# Mutating a minibinder against a Leifsonia DUF4326 domain-containing protein

## The starting design

The starting design is a 66-residue minibinder that rests its second and third helices on the target, a DUF4326 domain-containing protein from Leifsonia. Every structure and effect described here comes from computational prediction, with nothing measured.

Target sequence: MLARYPCPYPSEEHPHHVQLSRRAGWRKPENTVVVARPSKWGNPFPLSEYGRDHAIAAFRAMLEDPSTRAALEYPEPEEIREELAGKNLACWCPLDQPCHADVLLEAANGGANED

Starting binder: QLSEREKLRIAAEKLERFERILAKRGKSPKYRRLLKPLKFFAIQFRKGKFLYEHFKFFEKNVKRVQ

From helix 2, the binder's Phe40 sits in a largely nonpolar patch formed by target Phe45, Ala58, Ala61, Met62, Thr68 and Leu72. Nearby, the binder's Pro37 lies against target Phe45 and Tyr50, and its Ile43 against target Thr68. The binder's Arg33 and Lys47 form salt bridges with target Glu49 and Asp65, respectively, while its Lys36 hydrogen-bonds to the backbone of target Leu72. From helix 3, the binder's Glu53, His54 and Phe57 cover the area around target Glu49, Tyr50 and His54.

Each step makes mutations in the parent sequence, the best binder so far, and is judged against it.

## Step 1: alanine in place of Arg33, valine in place of Phe57

Against the target, the Ala33/Val57 variant is predicted to perform far worse than the parent sequence. Arg33, on helix 2, lies against target Pro46 and pairs with target Glu49; alanine is uncharged and only grazes the surface. On helix 3, Val57 keeps target Tyr50 but trades Glu49 for His54. The binder's His54 also loses target Tyr50. Either shortened side chain could be responsible, and neither is kept.

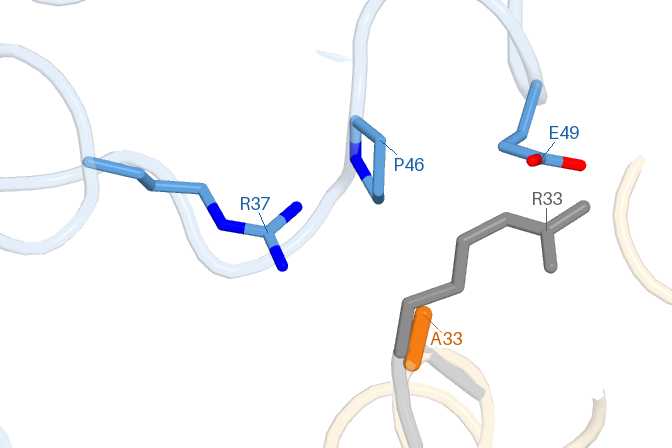
Alanine in place of Arg33 near target Arg37, Pro46 and Glu49, with the old side chain gray, the new one orange and target residues blue. The close-ups each come from a single predicted structure, whose polar contacts are dashed; the description keeps to bonds found in a majority of the models.

## Step 2: aspartate in place of Leu51, phenylalanine in place of His54

For binding to the target, this pair is predicted to be beneficial. The binder's His54 hydrogen-bonds to target Tyr50. Phenylalanine gives up that bond but settles against target Phe45, Tyr50, His54 and Ala58, a largely aromatic surface suited to a nonpolar ring. Loop position 51 makes no lasting contact before or after, so Phe54 is the likelier contributor, though it is not tested alone. Both mutations enter the parent sequence.

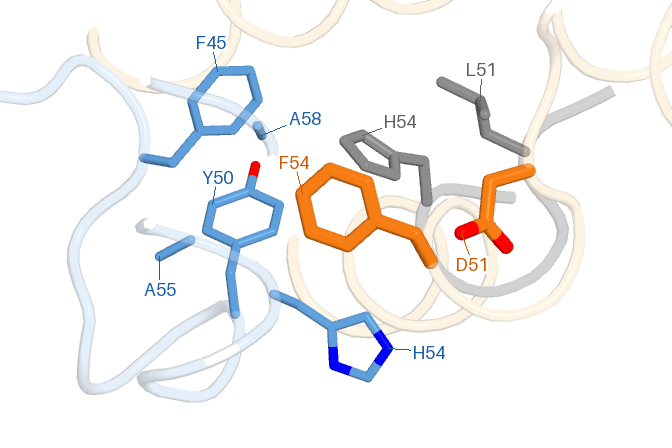
Phenylalanine in place of His54 and aspartate in place of Leu51, with target Phe45, Tyr50, His54 and Ala58.

## Step 3: alanine in place of Pro37, arginine in place of Asn61

With Ala37 and Arg61, the binder is expected to bind much more loosely. Alanine loses the proline's contact with target Phe45 and hardly reaches Tyr50. Arg61, on helix 3, keeps the asparagine's hydrogen bond to the backbone of target Glu49. The binder shifts, breaking its hydrogen bonds to target Leu72 and Ser67, which suggests that the proline helps seat helix 2. The parent sequence stands.

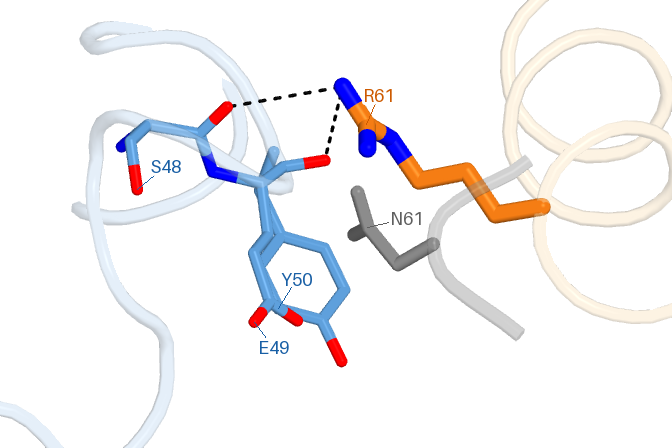
Arginine in place of Asn61, with target Ser48, Glu49 and Tyr50.

## Step 4: aspartate in place of Lys39, leucine in place of Phe58

Introduced into the parent sequence, Asp39 and Leu58 produce a large predicted loss in binding. In the parent, Lys39 only brushes target Ala71 and Leu72, while Phe58 rests on target Tyr50. The variant cannot be placed reliably, so the charge reversal and the lost ring cannot be told apart as causes. Both are dropped.

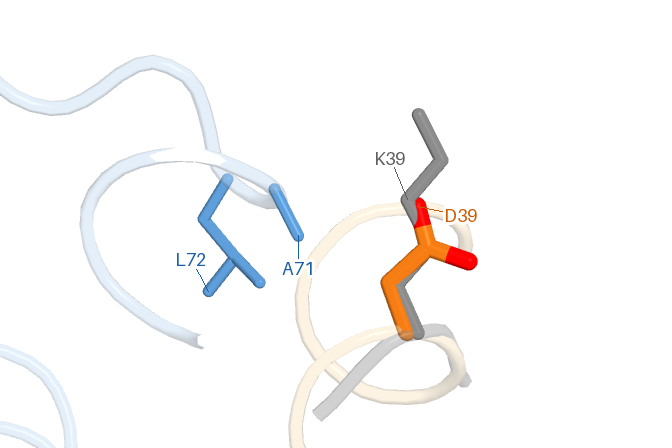
Aspartate in place of Lys39, laid onto the earlier design's pose near target Ala71 and Leu72.

## Step 5: arginine in place of Lys36, leucine in place of Phe57

With Arg36 and Leu57, the binder's modelled hold on the target tightens. Arginine keeps the lysine's packing and backbone hydrogen bond with target Leu72, and also lies against target Pro44, perhaps helped by its broad, flat tip. Leucine covers target Tyr50 and His54, as the phenylalanine does. Elsewhere, the binder's Arg32 gains a salt bridge to target Glu73, while its Arg33 loses the one to target Glu49. The gain belongs to the pair, and both mutations are carried forward.

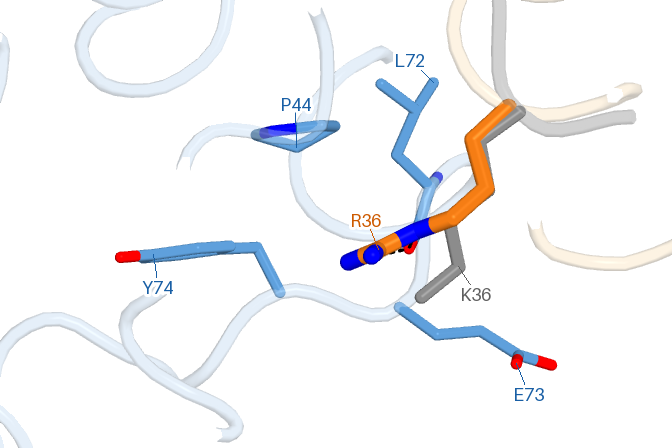
Arginine in place of Lys36, with target Pro44, Leu72, Glu73 and Tyr74.

## Step 6: histidine in place of Ile43, tyrosine in place of Leu57

The His43/Tyr57 variant is predicted to perform far worse than the parent sequence. It exchanges the aliphatic side chains that meet target Thr68 (from position 43) and target Tyr50 and His54 (from position 57) for more polar rings. These may fit poorly, but no dependable binding arrangement emerges to show how. Neither is kept.

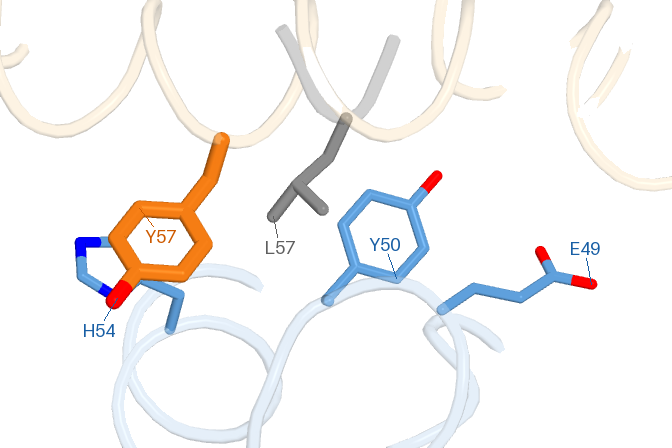
Tyrosine in place of Leu57, with target Glu49, Tyr50 and His54.

## Step 7: methionine in place of Phe40, glutamate in place of Gln44

For predicted binding, this pair is strongly detrimental. The model finds no convincing placement for the variant. Methionine is nonpolar but lacks the rigid, flat ring that spans the patch between target Phe45 and Leu72. Glutamate also puts a negative charge where Gln44 skirts target Asp65, so repulsion may contribute. The parent sequence is unchanged.

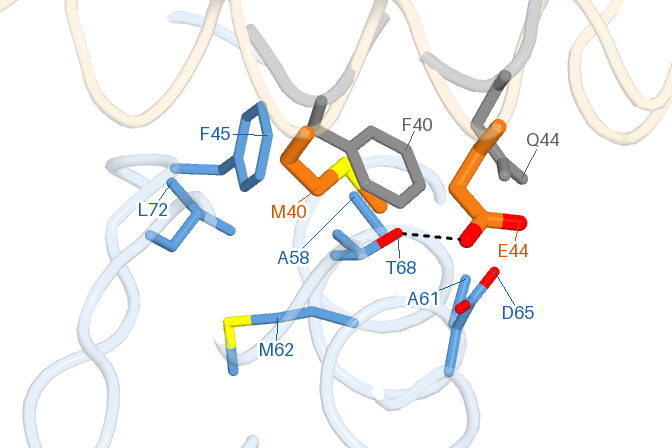
Methionine in place of Phe40 and glutamate in place of Gln44, with target Phe45, Met62, Asp65 and Leu72.

## Step 8: glutamine in place of Lys27, isoleucine in place of Phe45

Carrying Gln27 and Ile45, the binder is expected to bind more loosely. Neither binder position, one in a loop and one on helix 2, touches the target consistently before or after. The binder's Arg32 loses target Glu73 and its Phe40 loses target Met62, although Arg33 regains target Glu49. Any effect seems indirect, and the mutations are discarded.

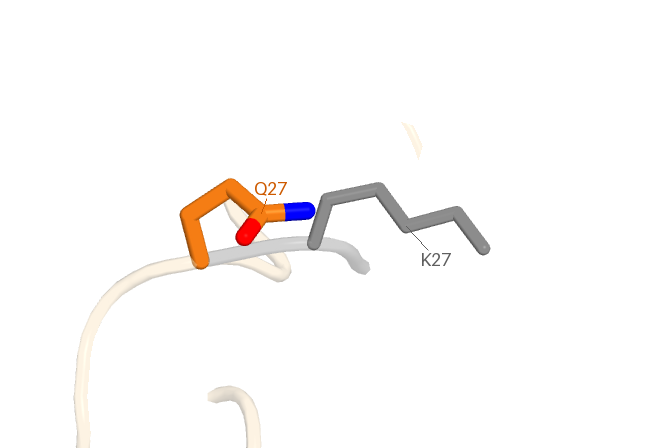
Glutamine in place of Lys27, with the old binder laid onto the new pose and no target residue close enough to draw.

## Step 9: isoleucine in place of Tyr31, arginine in place of Lys39

In the parent sequence, Ile31 and Arg39 produce a predicted loss in binding. Position 31 stays off the target, and arginine, like lysine, only skims target Ala71 and Leu72. Salt bridges from binder Arg32 to target Glu73 and from binder Arg64 to target Glu49 disappear, but the mutated residues' own contacts do not explain why. Neither mutation is retained.

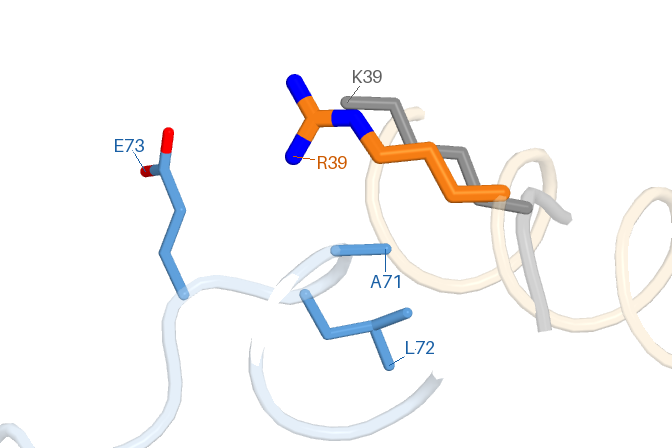
Arginine in place of Lys39, with target Ala71, Leu72 and Glu73.

## Step 10: lysine in place of Arg36, serine in place of Phe40

With Lys36 and Ser40, the computed hold on the target loosens sharply. Lysine keeps only the packing against target Leu72. Small, polar serine still reaches target Phe45 and Leu72 but loses Ala58, Ala61, Met62 and Thr68. New hydrogen bonds from binder Gln44 to target Asp65 and Thr68 apparently cannot make up for the underfilled patch. The parent sequence stands.

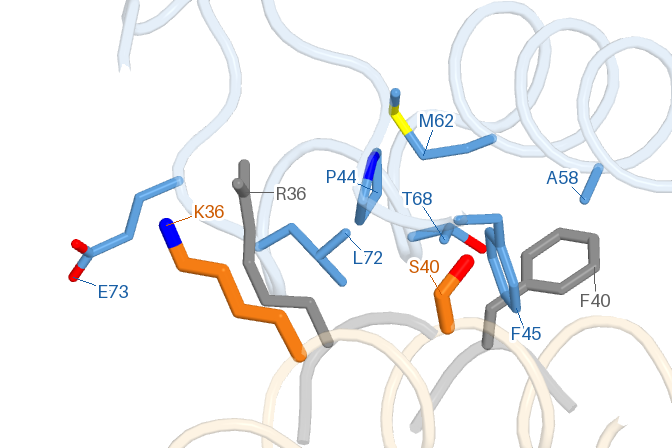
Serine in place of Phe40 and lysine in place of Arg36, with target Pro44, Phe45, Met62 and Leu72.

## Step 11: lysine in place of Phe40, isoleucine in place of Leu57

Against the target, the Lys40/Ile57 variant is predicted to fall far below the parent sequence. Its position on the target is uncertain. Lysine would bring a charge into the nonpolar patch, and isoleucine branches closer to the backbone than leucine, which may alter the fit against target Tyr50. Both are dropped.

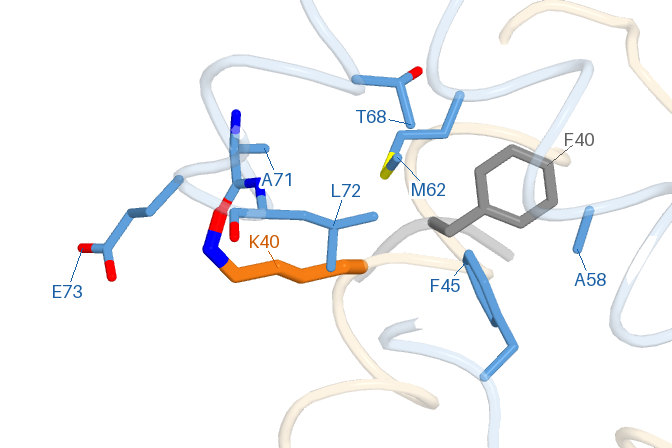
Lysine in place of Phe40, with target Phe45, Ala58, Met62 and Leu72.

## Step 12: threonine in place of Ser28, isoleucine in place of Pro37

For binding, the model rates this pair as highly detrimental. Loop position 28 stays clear of the target. Isoleucine leaves the proline's site on target Phe45 and Tyr50 for target Leu72, and the binder moves. Both smaller and larger replacements have now accompanied a shift, suggesting that proline's particular shape matters. The parent sequence is kept.

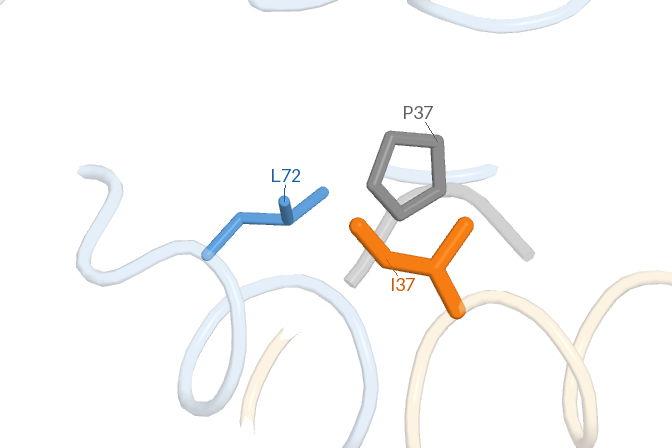
Isoleucine in place of Pro37 near target Leu72, with the old binder laid onto the new pose.

## Step 13: lysine in place of Arg32, leucine in place of Asp51

With Lys32 and Leu51, the binder is predicted to bind more loosely. Lysine keeps the charge on helix 2 but not the salt bridge to target Glu73, possibly because its reach is shorter. Restoring leucine in the loop removes only a glancing contact with target His54. The binder's Arg64 also loses target Glu49. Neither mutation is adopted.

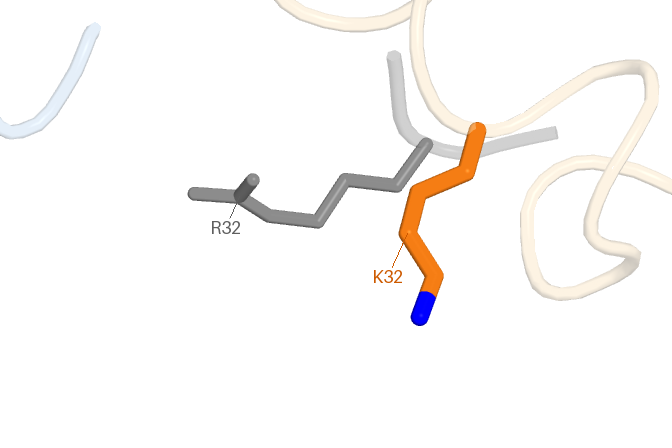
Lysine in place of Arg32, with the old binder laid onto the new pose and no target residue close enough to draw.

## Step 14: histidine in place of Arg36, methionine in place of Phe40

Together, His36 and Met40 produce a steep loss in predicted binding. As with the earlier Met40 variant, the binder has no reliable placement. Histidine may also be too short to reproduce the arginine's contacts with target Pro44 and Leu72. The parent sequence is unchanged.

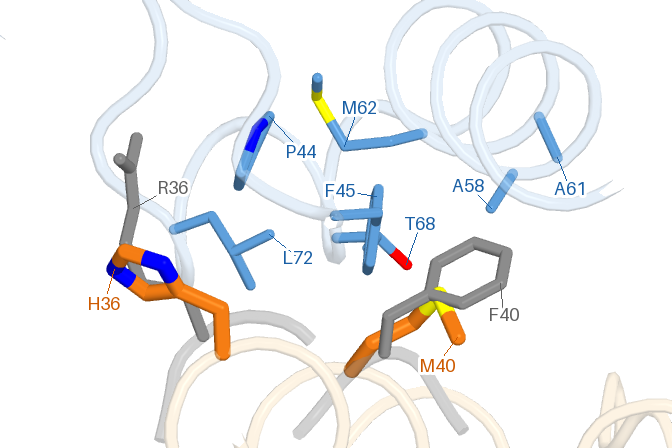
Methionine in place of Phe40 and histidine in place of Arg36, with target Pro44, Phe45, Met62 and Leu72.

## Step 15: isoleucine in place of Arg33, phenylalanine in place of Leu57

With Ile33 and Phe57, the modelled hold becomes much looser. In the parent, Arg33 sits close to the like charge of target Arg37; isoleucine removes that pairing and rests on target Pro46. Phenylalanine keeps target Tyr50 but trades His54 for Glu49. The salt bridges from binder Arg32 and Arg64 are lost, which may outweigh any relief from repulsion. Both mutations are discarded.

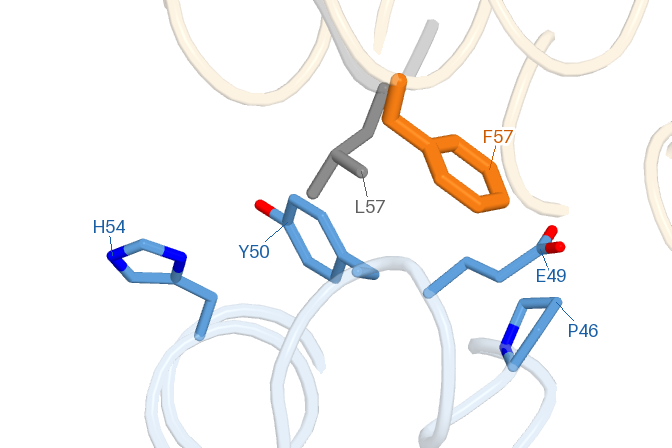
Phenylalanine in place of Leu57, with target Pro46, Glu49, Tyr50 and His54.

## Step 16: serine in place of Arg33, histidine in place of Lys47

The Ser33/His47 variant is expected to perform worse than the parent sequence. Serine merely grazes target Pro44. Histidine, shorter than lysine and mostly uncharged, forms neither the salt bridge to target Asp65 nor the hydrogen bond to target Ser67, a plausible cost at this end of helix 2. Neither is kept.

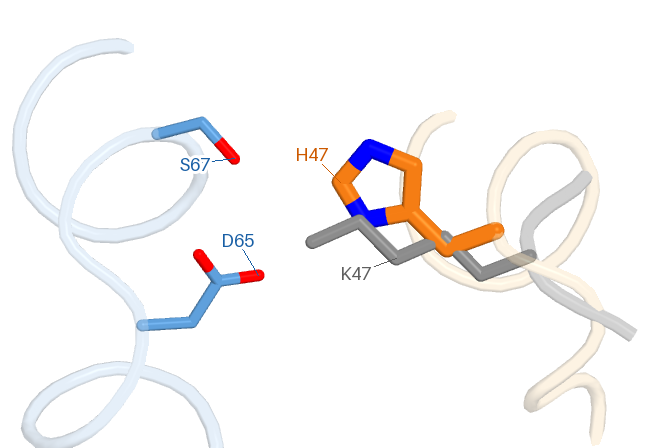
Histidine in place of Lys47, with target Asp65 and Ser67.

## Step 17: arginine in place of Glu53, tyrosine in place of Leu57

For binding to the target, this pair is predicted to be very detrimental. Glu53 hardly reaches target His54, whereas arginine lies against both it and target Tyr50, hydrogen-bonding to the latter's backbone. Tyrosine trades target His54 for Glu49, and the binder's Arg64 loses its salt bridge to that glutamate. The larger ring may disturb helix 3 despite the arginine's added contacts. The parent sequence stands.

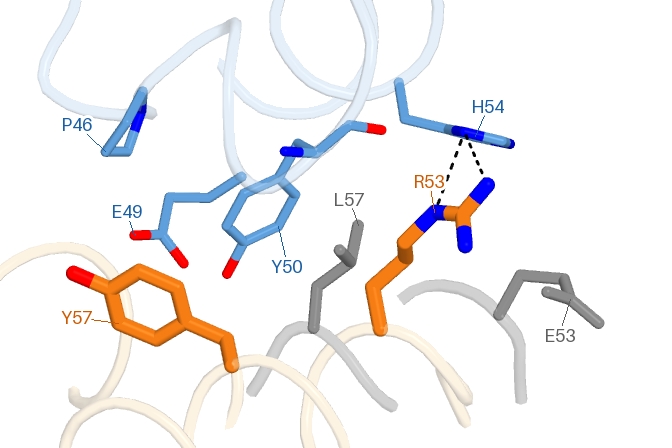
Tyrosine in place of Leu57 and arginine in place of Glu53, with target Glu49, Tyr50 and His54.

## Step 18: lysine in place of Arg33, isoleucine in place of Arg36

With Lys33 and Ile36, the binder is predicted to bind far more loosely. Lysine makes no lasting contact. Isoleucine still meets target Pro44 and Leu72, but its side chain cannot hydrogen-bond to the Leu72 backbone. The binder's Phe40 loses target Leu72 and its Phe54 loses target Phe45, suggesting that the disturbance spreads. Neither mutation is kept.

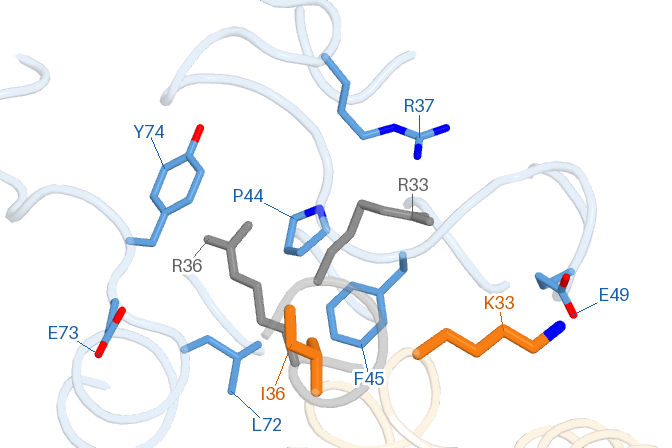
Isoleucine in place of Arg36 and lysine in place of Arg33, with target Arg37, Pro44 and Leu72.

## The final design and what the target wants

The best design comes from step 5 and carries arginine in place of Lys36, aspartate in place of Leu51, phenylalanine in place of His54 and leucine in place of Phe57. It is predicted to bind far better than the starting design, with a confidently modelled interface.

Final binder: QLSEREKLRIAAEKLERFERILAKRGKSPKYRRLLRPLKFFAIQFRKGKFDYEFFKLFEKNVKRVQ

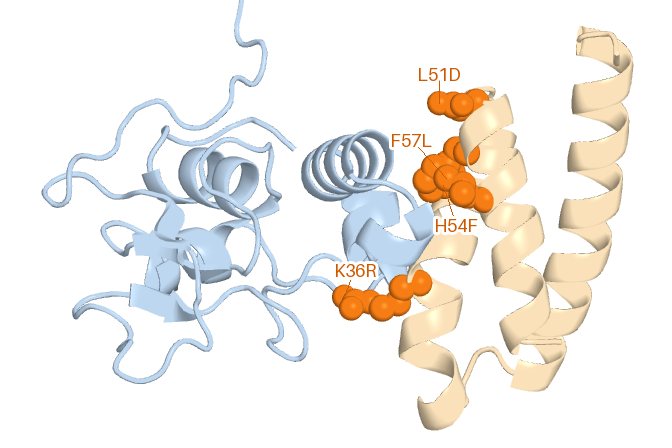
The final complex, with the target pale blue, the binder pale orange and side chains that differ from the start as orange spheres.

Because mutations come in pairs, preferences at single positions are inferences. The predictions favor a nonpolar center: binder Phe40 in the patch between target Phe45 and Leu72, binder Pro37 and Phe54 against target Phe45 and Tyr50, and binder Leu57 over target Tyr50 and His54. Around it, they favor long, positive side chains: binder Arg36 at the backbone of target Leu72, and binder Arg32, Lys47 and Arg64 paired with target Glu73, Asp65 and Glu49, respectively.

They argue against flexible, small or charged replacements for binder Phe40, against replacing binder Pro37, and against aromatic rings or side chains branched near the backbone at binder position 57. They also favor leaving binder Arg33 alone: despite its nearness to target Arg37, every variant that replaces it fares worse.